Designing a minibinder against ribonuclease VapC

The starting design is a 64-residue minibinder that lays its second and third helices against a mostly helical face of its target, ribonuclease VapC from Candidatus Amesbacteria. All structures and binding effects described here come from computation, and none from experiment.

Target sequence: MIILDTSAVVDLAGNKPWAIKAVANQSFFVSVVTLAEVHIGTKLSKNKTEKVALLLEKLFENKLAEVLNIDAKIAYRFATLQSELLNKGLPLAPLDGFIAATALEYKAALVTSDSDFKRVKQLKLITP

Starting design: NDEEKEFKKRVKEFEKEFEASKIKNLEDAEKFVKRLEELVEEFKGVPKVKKEQKKVLIKIVDKF

The predicted pose of the binder on its target:
């Protein structure tokens, strides 16, 4: 099971070889957080976010990817994760923290180009 | 196996058409996505149809 973060979905929409390889032979998941971040970008008229939004829409409609919601178990996992990182002075941005907590709860690998996720030692990462 | 070969041939023909086209806006991109969906439905029994759909969809979106 793999989860793509926002950076990975952006690279996928840009046809980057590393992201294509990550999803070539498997279905994947996207957090509701990434869905929100992409649509914030479209509302602010940021360049190329419309193509990312189109990609996600068509992937979901065709059952080529699925959205993961945040529930109470993920909220508790985020609280544990972020409190430990805060004690070390190395917190994640809260939205990234929820993505990491989602990946931990589902025991999924996180596909990302964001090196900040390396702070989470239990997290399996797939990077460029 | 013969159906899979026909699907790959049809996909290549479709890709040549959209690569030759200008995708200027969202409506243009959605038109090609819908045609891809129709092609996939026609060949839905073929192994790896979803893998190919994903690959071609990304190419359409990238060209947009």
């Amino acid at each position: 099971m793999i989860i793509l973060d926002t950076s990975a979905v952006v690279d996928l929409a840009g046809n980057k070889p590393w992201a294509i390889k990550a999803v070539a032979n498997q279905s994947f998941f996207v957090s509701v957080v990434t869905l929100a971040e992409v649509h914030i970008g479209t509302k602010l008229s940021k360049n190329k976010t419309e193509k990312v939004a189109l990609l996600l829409e068509k992937l979901f409609e065709n059952k080529l990817a699925e959205v993961l919601n945040i529930d109470a178990k993920i909220a508790y996992r985020f609280a544990t994760l972020q409190s430990e990182l805060l004690n070390k002075g190395l917190p994640l941005a809260p939205l990234d923290g929820f993505i990491a907590a989602t990946a931990l709860e589902y025991k999924a690998a996180l596909v990302t180009s964001d090196s900040d996720f390396k702070r989470v030692k239990q997290l399996k990462l797939i990077t460029p | 196996n013969d159906e899979e070969k026909e699907f790959k041939k049809r996909v290549k023909e479709f890709e040549k058409e959209f690569e030759a086209s200008k995708i200027k806006n969202l409506e243009d991109a959605e038109k090609f996505v819908k045609r891809l969906e129709e092609l996939v439905e026609e060949f839905k029994g073929v192994p790896k149809v979803k893998k190919e759909q994903k690959k071609v969809l990304i190419k359409i979106v990238d060209k947009f």

The binder's third helix makes most of the contacts. Its Leu57, Ile58 and Val61 cover a hydrophobic patch that includes target Leu12, Ala13, Ile20, Leu54, Leu55 and Leu59. Around them, binder Lys51, Gln53 and Lys54 form hydrogen bonds, and binder Asp62 pairs with target Lys51. The second helix rests on target Leu54 and Lys58, bringing its Glu30 and Glu37 close to the like charges of target Glu57 and Glu61. Every mutation is in the binder, and each candidate is built on, and compared with, the best design so far.

1. The first candidate carries Val33Ile, Lys51Asn and Gln53Leu, and is predicted to bind better. Ile33 keeps valine's contact with target Lys58 and also reaches target Leu54. Leu53 gives up a hydrogen bond to target Asn62 but still lies against it and target Leu64, while Asn51 loses the bond to target Asn25. Added hydrophobic contact may outweigh the lost bonds. All three mutations are carried forward.

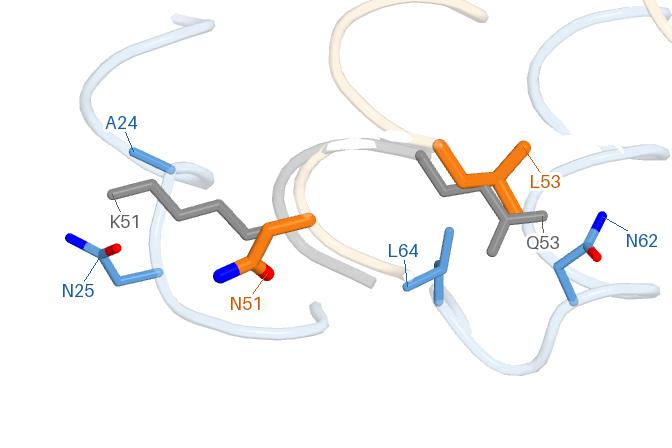
Gln53Leu and Lys51Asn, with old side chains in gray, new ones in orange, and target Ala24, Asn25, Asn62 and Leu64 in blue. Throughout, dashed lines are the polar contacts of just the one model drawn; the discussion ignores those that don't recur across predictions.

2. With Glu30Arg, Lys54Glu and Leu57Asn, the design is predicted to bind far worse. No reliable placement emerges, so we can reason only from the old contacts. Lys54 donates hydrogen bonds to the backbone of target Val23 and Gln26, which glutamate cannot do, and asparagine would put a polar group where Leu57 meets the hydrophobic patch.

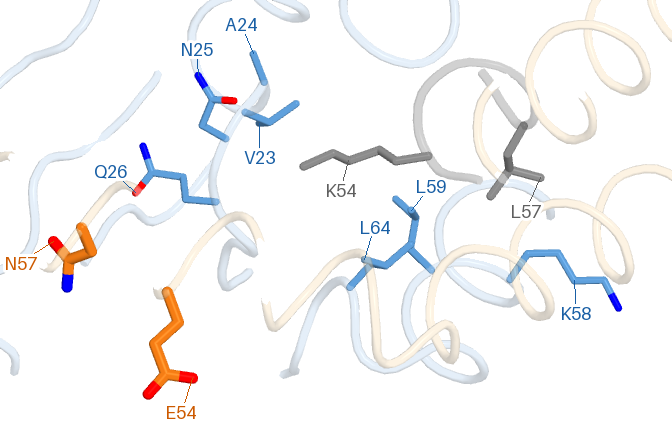
Lys54Glu and Leu57Asn, laid onto the earlier design's pose, near target Val23, Gln26, Lys58 and Leu59.

3. Leu26Arg and Lys54Gln together give a better predicted binder. Arg26, in the second helix, lies against target Leu54 as leucine did and adds salt bridges to target Glu50 and Glu57. Its long stem and charged tip seem to suit a leucine bordered by acids. Gln54 keeps lysine's backbone hydrogen bonds, and binder Asn51 now bonds to target Asn25. This becomes the best design so far.

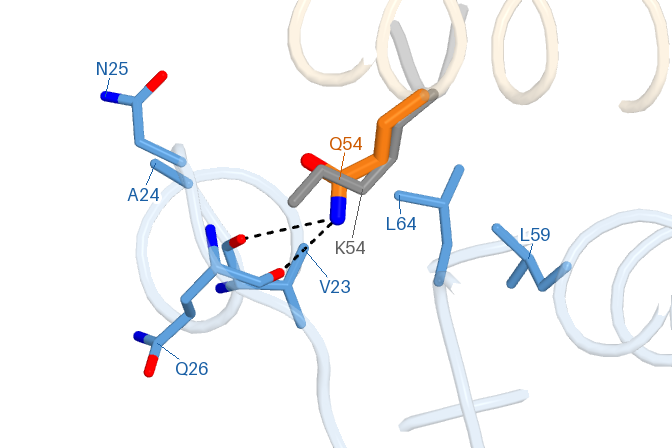
Lys54Gln beside target Val23, Ala24, Asn25 and Gln26.

4. The candidate with Lys48Ser, Asp62Ser and Phe64Met is predicted to bind better. Position 48 makes no lasting contact either way. Ser62 stays against target Gly14 and Asn15 but gives up the salt bridge to target Lys51, and the terminal Met64 touches target Glu50 and Lys51 without phenylalanine's reach to target Leu54. Binder Gln54 also lets go of target Val23, and binder Leu57 of target Leu55. These losses do not explain the gain, but all three mutations are kept.

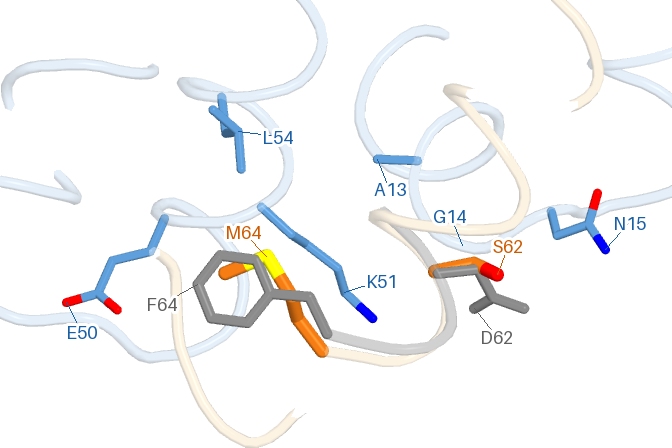
Asp62Ser and Phe64Met with target Gly14, Asn15, Glu50, Lys51 and Leu54.

5. Leu53Pro, Ser62Asn and Met64Arg make a far poorer predicted binder. Its position on the target is uncertain. Proline replaces the leucine that rests on target Asn62 and Leu64 and, lacking a backbone amide hydrogen, may distort the third helix. Arg64 could also be repelled by target Lys51.

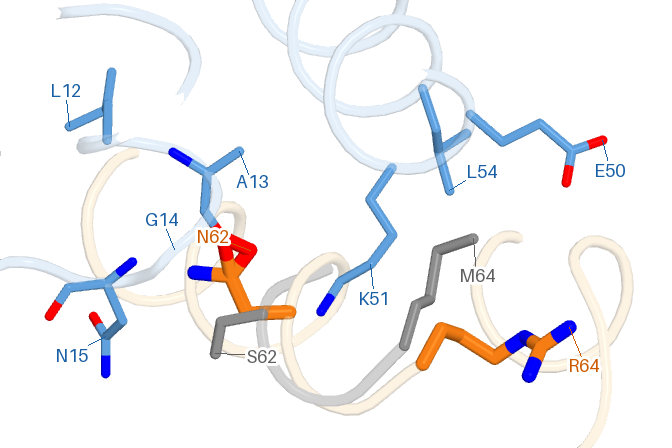
Ser62Asn and Met64Arg near target Gly14, Asn15, Glu50 and Lys51.

6. Next come Leu53His, Ile58Gln and Val61Leu, and the candidate is predicted to bind much worse. His53 keeps leucine's neighbours. Ile58, however, spans target Leu12, Asn15, Ile20 and Leu55, and glutamine retains only the first of these. Leu61 loses valine's contact with target Ala13. A polar side chain and a changed shape in the hydrophobic centre are the likely costs.

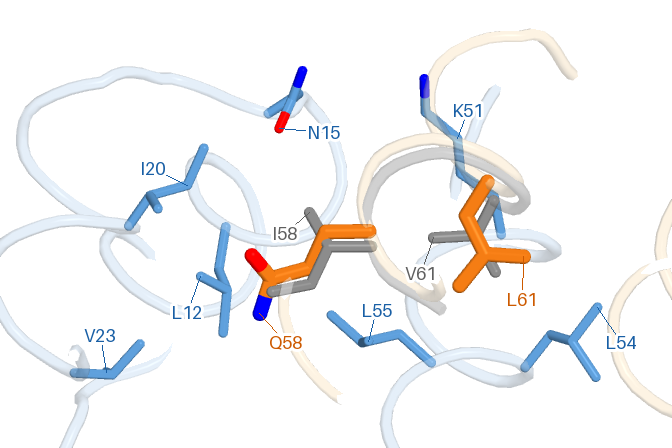
Ile58Gln and Val61Leu with target Leu12, Asn15, Ile20, Leu54 and Leu55.

7. Asn51Ser with Met64Asp yields a poorer predicted binder. The shorter Ser51 only grazes target Asn25, losing the hydrogen bond. Asp64 trades methionine's packing against target Glu50 and Lys51 for a salt bridge to that lysine, and binder Val61 slips off target Ala13. A charge pair at the chain's end apparently does not repay these losses.

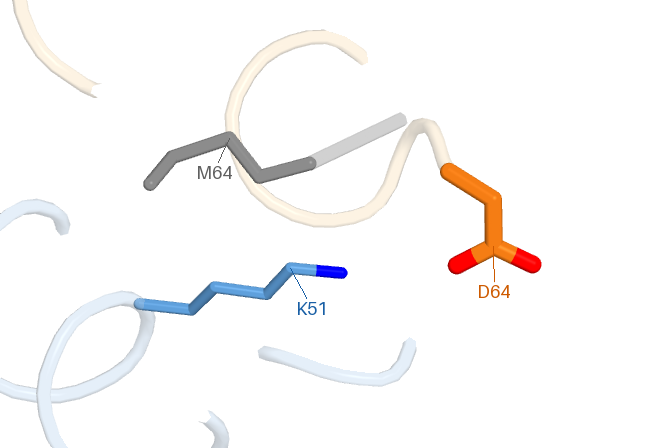
Met64Asp beside target Lys51, with the old binder laid onto the new pose.

8. A candidate combining Glu37Ser, Ile58Trp and Met64His is predicted to bind far worse. It cannot be placed with confidence. Tryptophan is probably too bulky for the space Ile58 fills among target Leu12, Ile20 and Leu55, though replacing Glu37, which bonds to target Asn62, or Met64 may also matter.

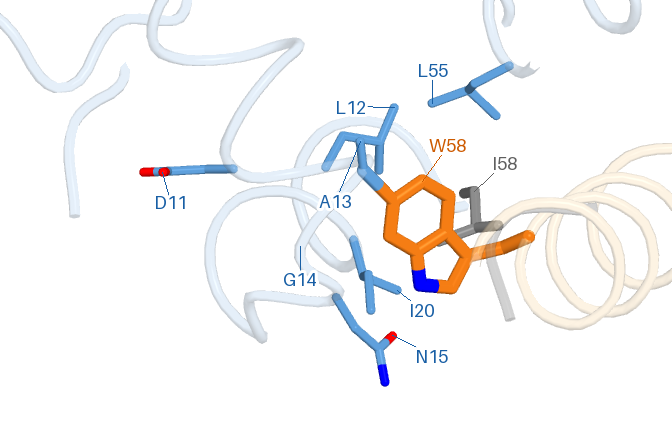
Ile58Trp among target Leu12, Asn15, Ile20 and Leu55.

9. With Ile33Phe, Gln54Val and Ser62Asp, we get a poorer predicted binder. Phe33 meets target Leu54 and Lys58, just as isoleucine does. Val54 touches target Leu64, but its side chain cannot bond to the backbone of target Gln26. Asp62 regains the salt bridge to target Lys51 while leaving target Gly14, and binder Val61 loses target Ala13. The lost hydrogen bond and looser fit may count for more than the charge pair.

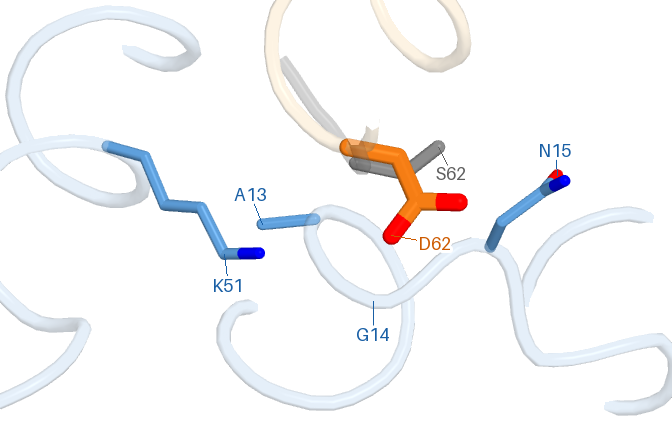
Ser62Asp with target Ala13, Gly14, Asn15 and Lys51.

10. Arg26Phe, Ile33Trp and Ile58Phe produce a much poorer predicted binder. No dependable complex is found. Phenylalanine cannot form Arg26's salt bridge to target Glu57, and large rings replacing the two isoleucines may crowd the target's surface. Hydrophobicity alone does not appear to be enough.

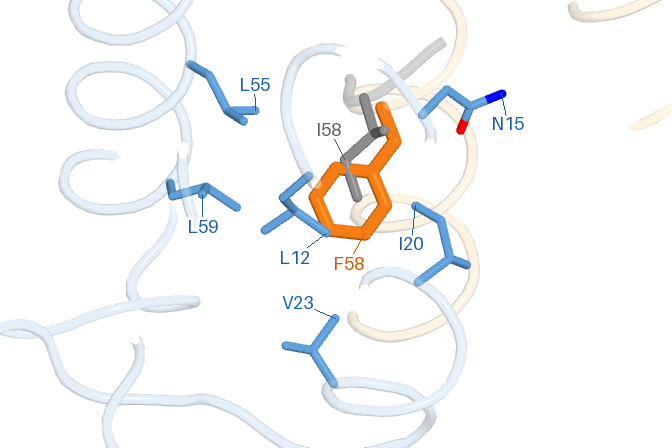
Ile58Phe near target Leu12, Ile20, Val23, Leu55 and Leu59.

11. The candidate bearing Glu37Lys, Gln54His and Leu57Pro is predicted to bind far worse. Its pose is unresolved. Lys37 could in principle complement target Glu61, but proline, replacing the leucine that lies on target Lys58, probably disrupts the main binding helix. Histidine may also fail to reproduce Gln54's bond to target Gln26.

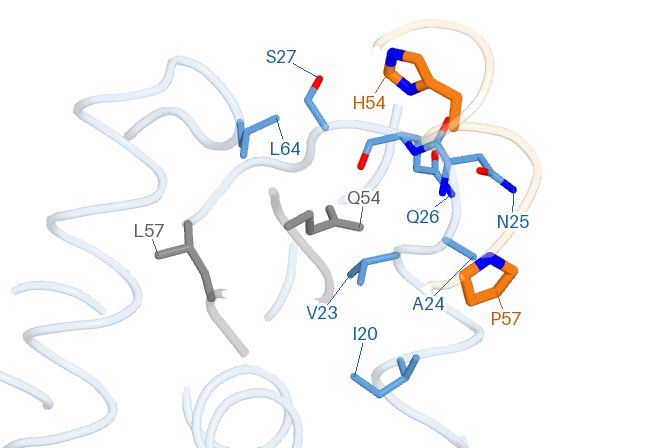
Gln54His and Leu57Pro, laid onto the earlier design's pose, near target Ile20, Val23, Gln26 and Leu64.

12. Pairing Glu37Arg with Ile58Tyr gives a far poorer predicted binder. Arg37 turns the repulsion with target Glu61 into a salt bridge, though it loses the hydrogen bond to target Asn62. Tyr58 keeps target Leu12 and Leu55 but exchanges target Asn15 and Ile20 for target Val23 and Leu59. The contacts do not readily explain so large a drop; perhaps the ring fits less comfortably than isoleucine.

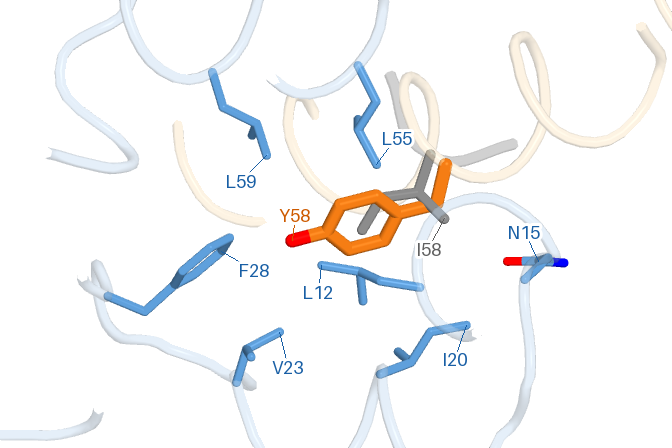
Ile58Tyr with target Leu12, Asn15, Ile20, Val23, Leu55 and Leu59.

13. After Gln54Lys, Leu57His and Ile58Ser, the design is predicted to bind much worse. It finds no convincing seat on the target. Lys54 is compatible with the starting pose, so suspicion falls on the other two mutations, which replace central hydrophobic side chains with polar ones. Serine would also leave much of Ile58's space empty.

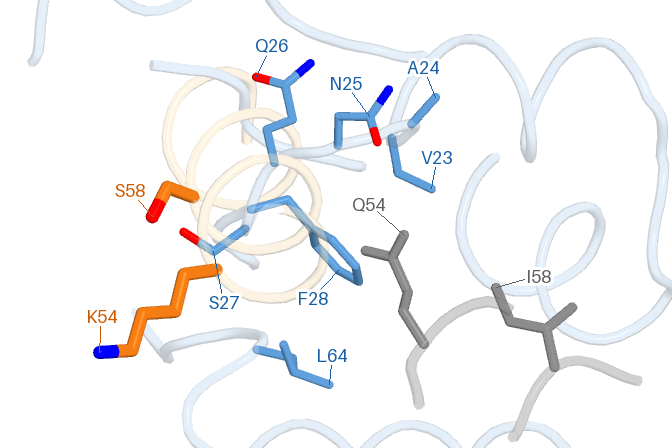
Ile58Ser and Gln54Lys, laid onto the earlier design's pose, with target Val23, Gln26, Phe28 and Leu64.

14. Ala29Tyr, Glu30Val and Val61Ala make a far poorer predicted binder. Despite its size, Tyr29 only brushes target Leu54, as alanine does, and Val30 loosens glutamate's contact with that leucine. Ala61 keeps target Leu55 but loses target Ala13 and Leu54. With binder Arg26 also leaving target Leu54, poorer coverage of that residue is a plausible cause.

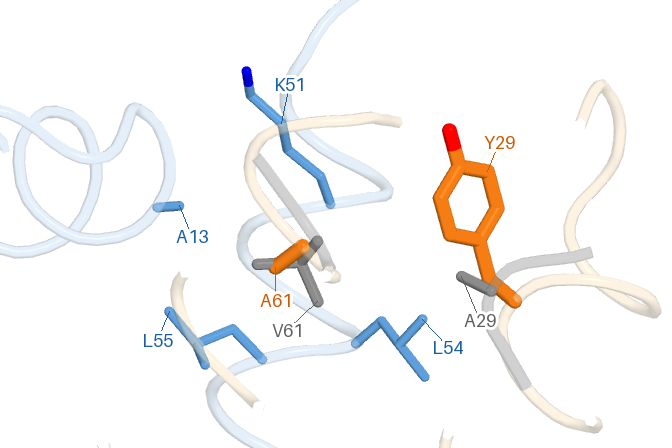
Val61Ala and Ala29Tyr near target Ala13, Lys51, Leu54 and Leu55.

15. With Asn51His and Ile58Pro, the candidate is predicted to bind worse. His51 rests against target Asn25 and Gln26 without asparagine's hydrogen bond. Pro58 touches the same target residues as isoleucine but may strain the helix. Its compact, nonpolar ring could be why the drop is smaller than in the other candidates that change position 58.

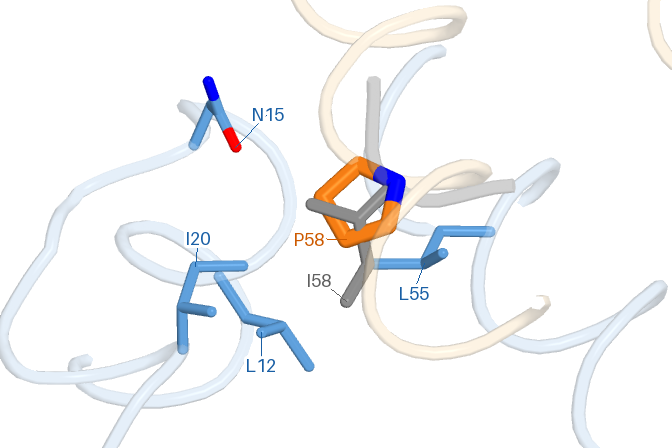
Ile58Pro among target Leu12, Asn15, Ile20 and Leu55.

16. Arg26Met, Ala29Leu and Val61Leu give a much poorer predicted binder. Met26 and Leu29 both lie against target Leu54, but the salt bridge to target Glu57 is gone. Leu61 again misses target Ala13, and binder Met64 comes away from target Glu50 and Lys51. The larger side chain at 61 may displace the end of the helix.

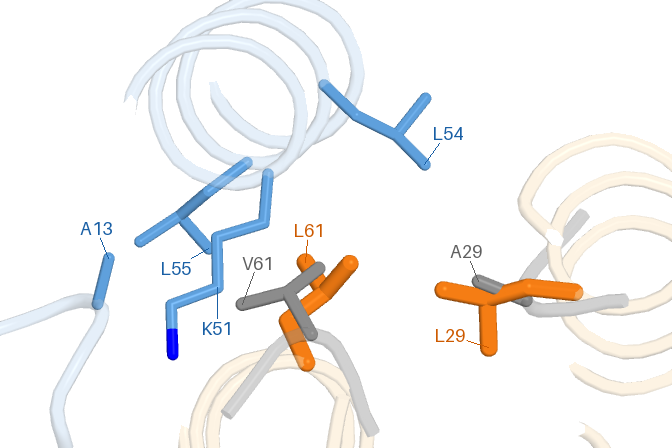
Val61Leu and Ala29Leu with target Ala13, Lys51, Leu54 and Leu55.

17. The candidate with Asn51Asp and Leu53Gln is predicted to bind about as well as the best design so far. Asp51 touches target Asn25 without a hydrogen bond, while Gln53 recovers its original bond to target Asn62. Binder Leu57 gains target Leu55 and Leu59 as binder Val61 loses target Ala13. The changes seem to cancel, and neither mutation is kept.

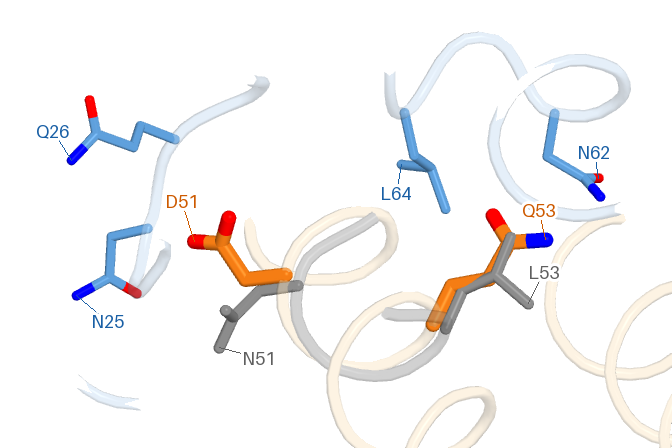
Leu53Gln and Asn51Asp beside target Asn25, Gln26, Asn62 and Leu64.

18. Gln54Met, Lys59Val and Ser62Asn result in a poorer predicted binder. Met54 reaches target Val23, Phe28 and Leu64 but forfeits the backbone bond to target Gln26. Val59 loses lysine's faint touch on target Asn15. Binder Asn62 keeps serine's contacts and adds a backbone hydrogen bond to target Lys51. As with valine, extra packing at position 54 may not replace glutamine's hydrogen bond.

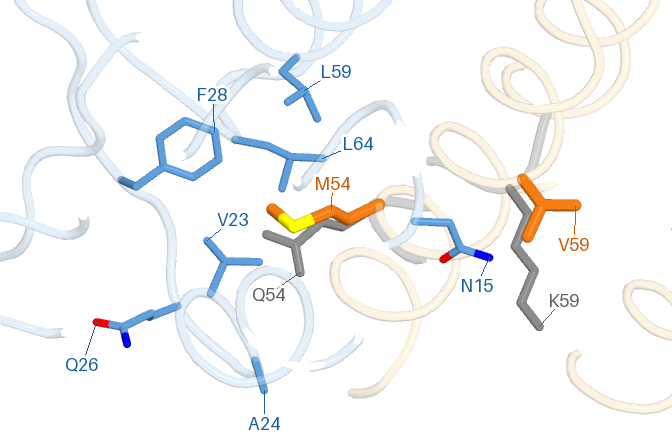
Gln54Met and Lys59Val with target Asn15, Val23, Gln26, Phe28 and Leu64.

The best design overall is candidate 4, which carries Leu26Arg, Val33Ile, Lys48Ser, Lys51Asn, Gln53Leu, Lys54Gln, Asp62Ser and Phe64Met. It is predicted to bind far better than the starting design, with a confidently modelled interface.

Final design: NDEEKEFKKRVKEFEKEFEASKIKNREDAEKFIKRLEELVEEFKGVPSVKNELQKVLIKIVSKM

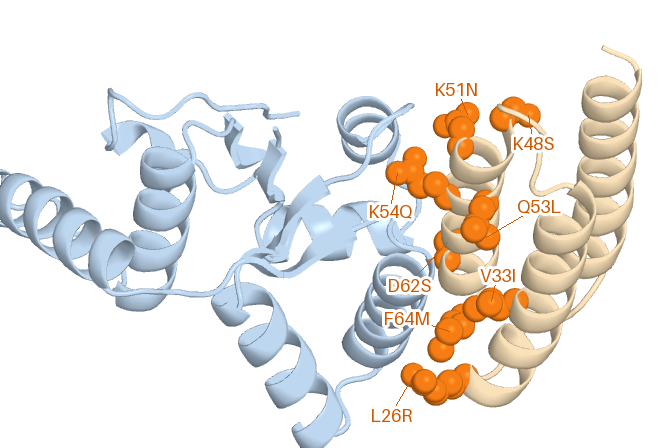
The final complex, with the target in pale blue, the binder in pale orange, and side chains that differ from the start as orange spheres.

What, then, does this target want? Because the mutations come in groups, preferences at single positions remain inferences. The predictions favor an aliphatic centre on the binder's third helix: Leu57 against target Lys58, Ile58 among target Leu12, Asn15, Ile20 and Leu55, and Val61 against target Ala13, Leu54 and Leu55. Every candidate that alters one of these three is a poorer predicted binder.

Around that centre, they favor amides at binder positions 51 and 54, bonding to target Asn25 and the backbone of target Gln26. On the second helix they favor Ile33 and Arg26 covering target Leu54, with the arginine also pairing with target Glu57. Binder position 53 appears to accept leucine or glutamine, and Ser62 and Met64 are favored at the chain's end.

The predictions argue against aromatic or polar residues at binder position 58, polar ones at 57, a larger or smaller side chain at 61, and proline in the third helix. They also discourage trading a close fit for charge pairs, since new salt bridges to target Lys51 or Glu61 do not rescue the candidates that make them.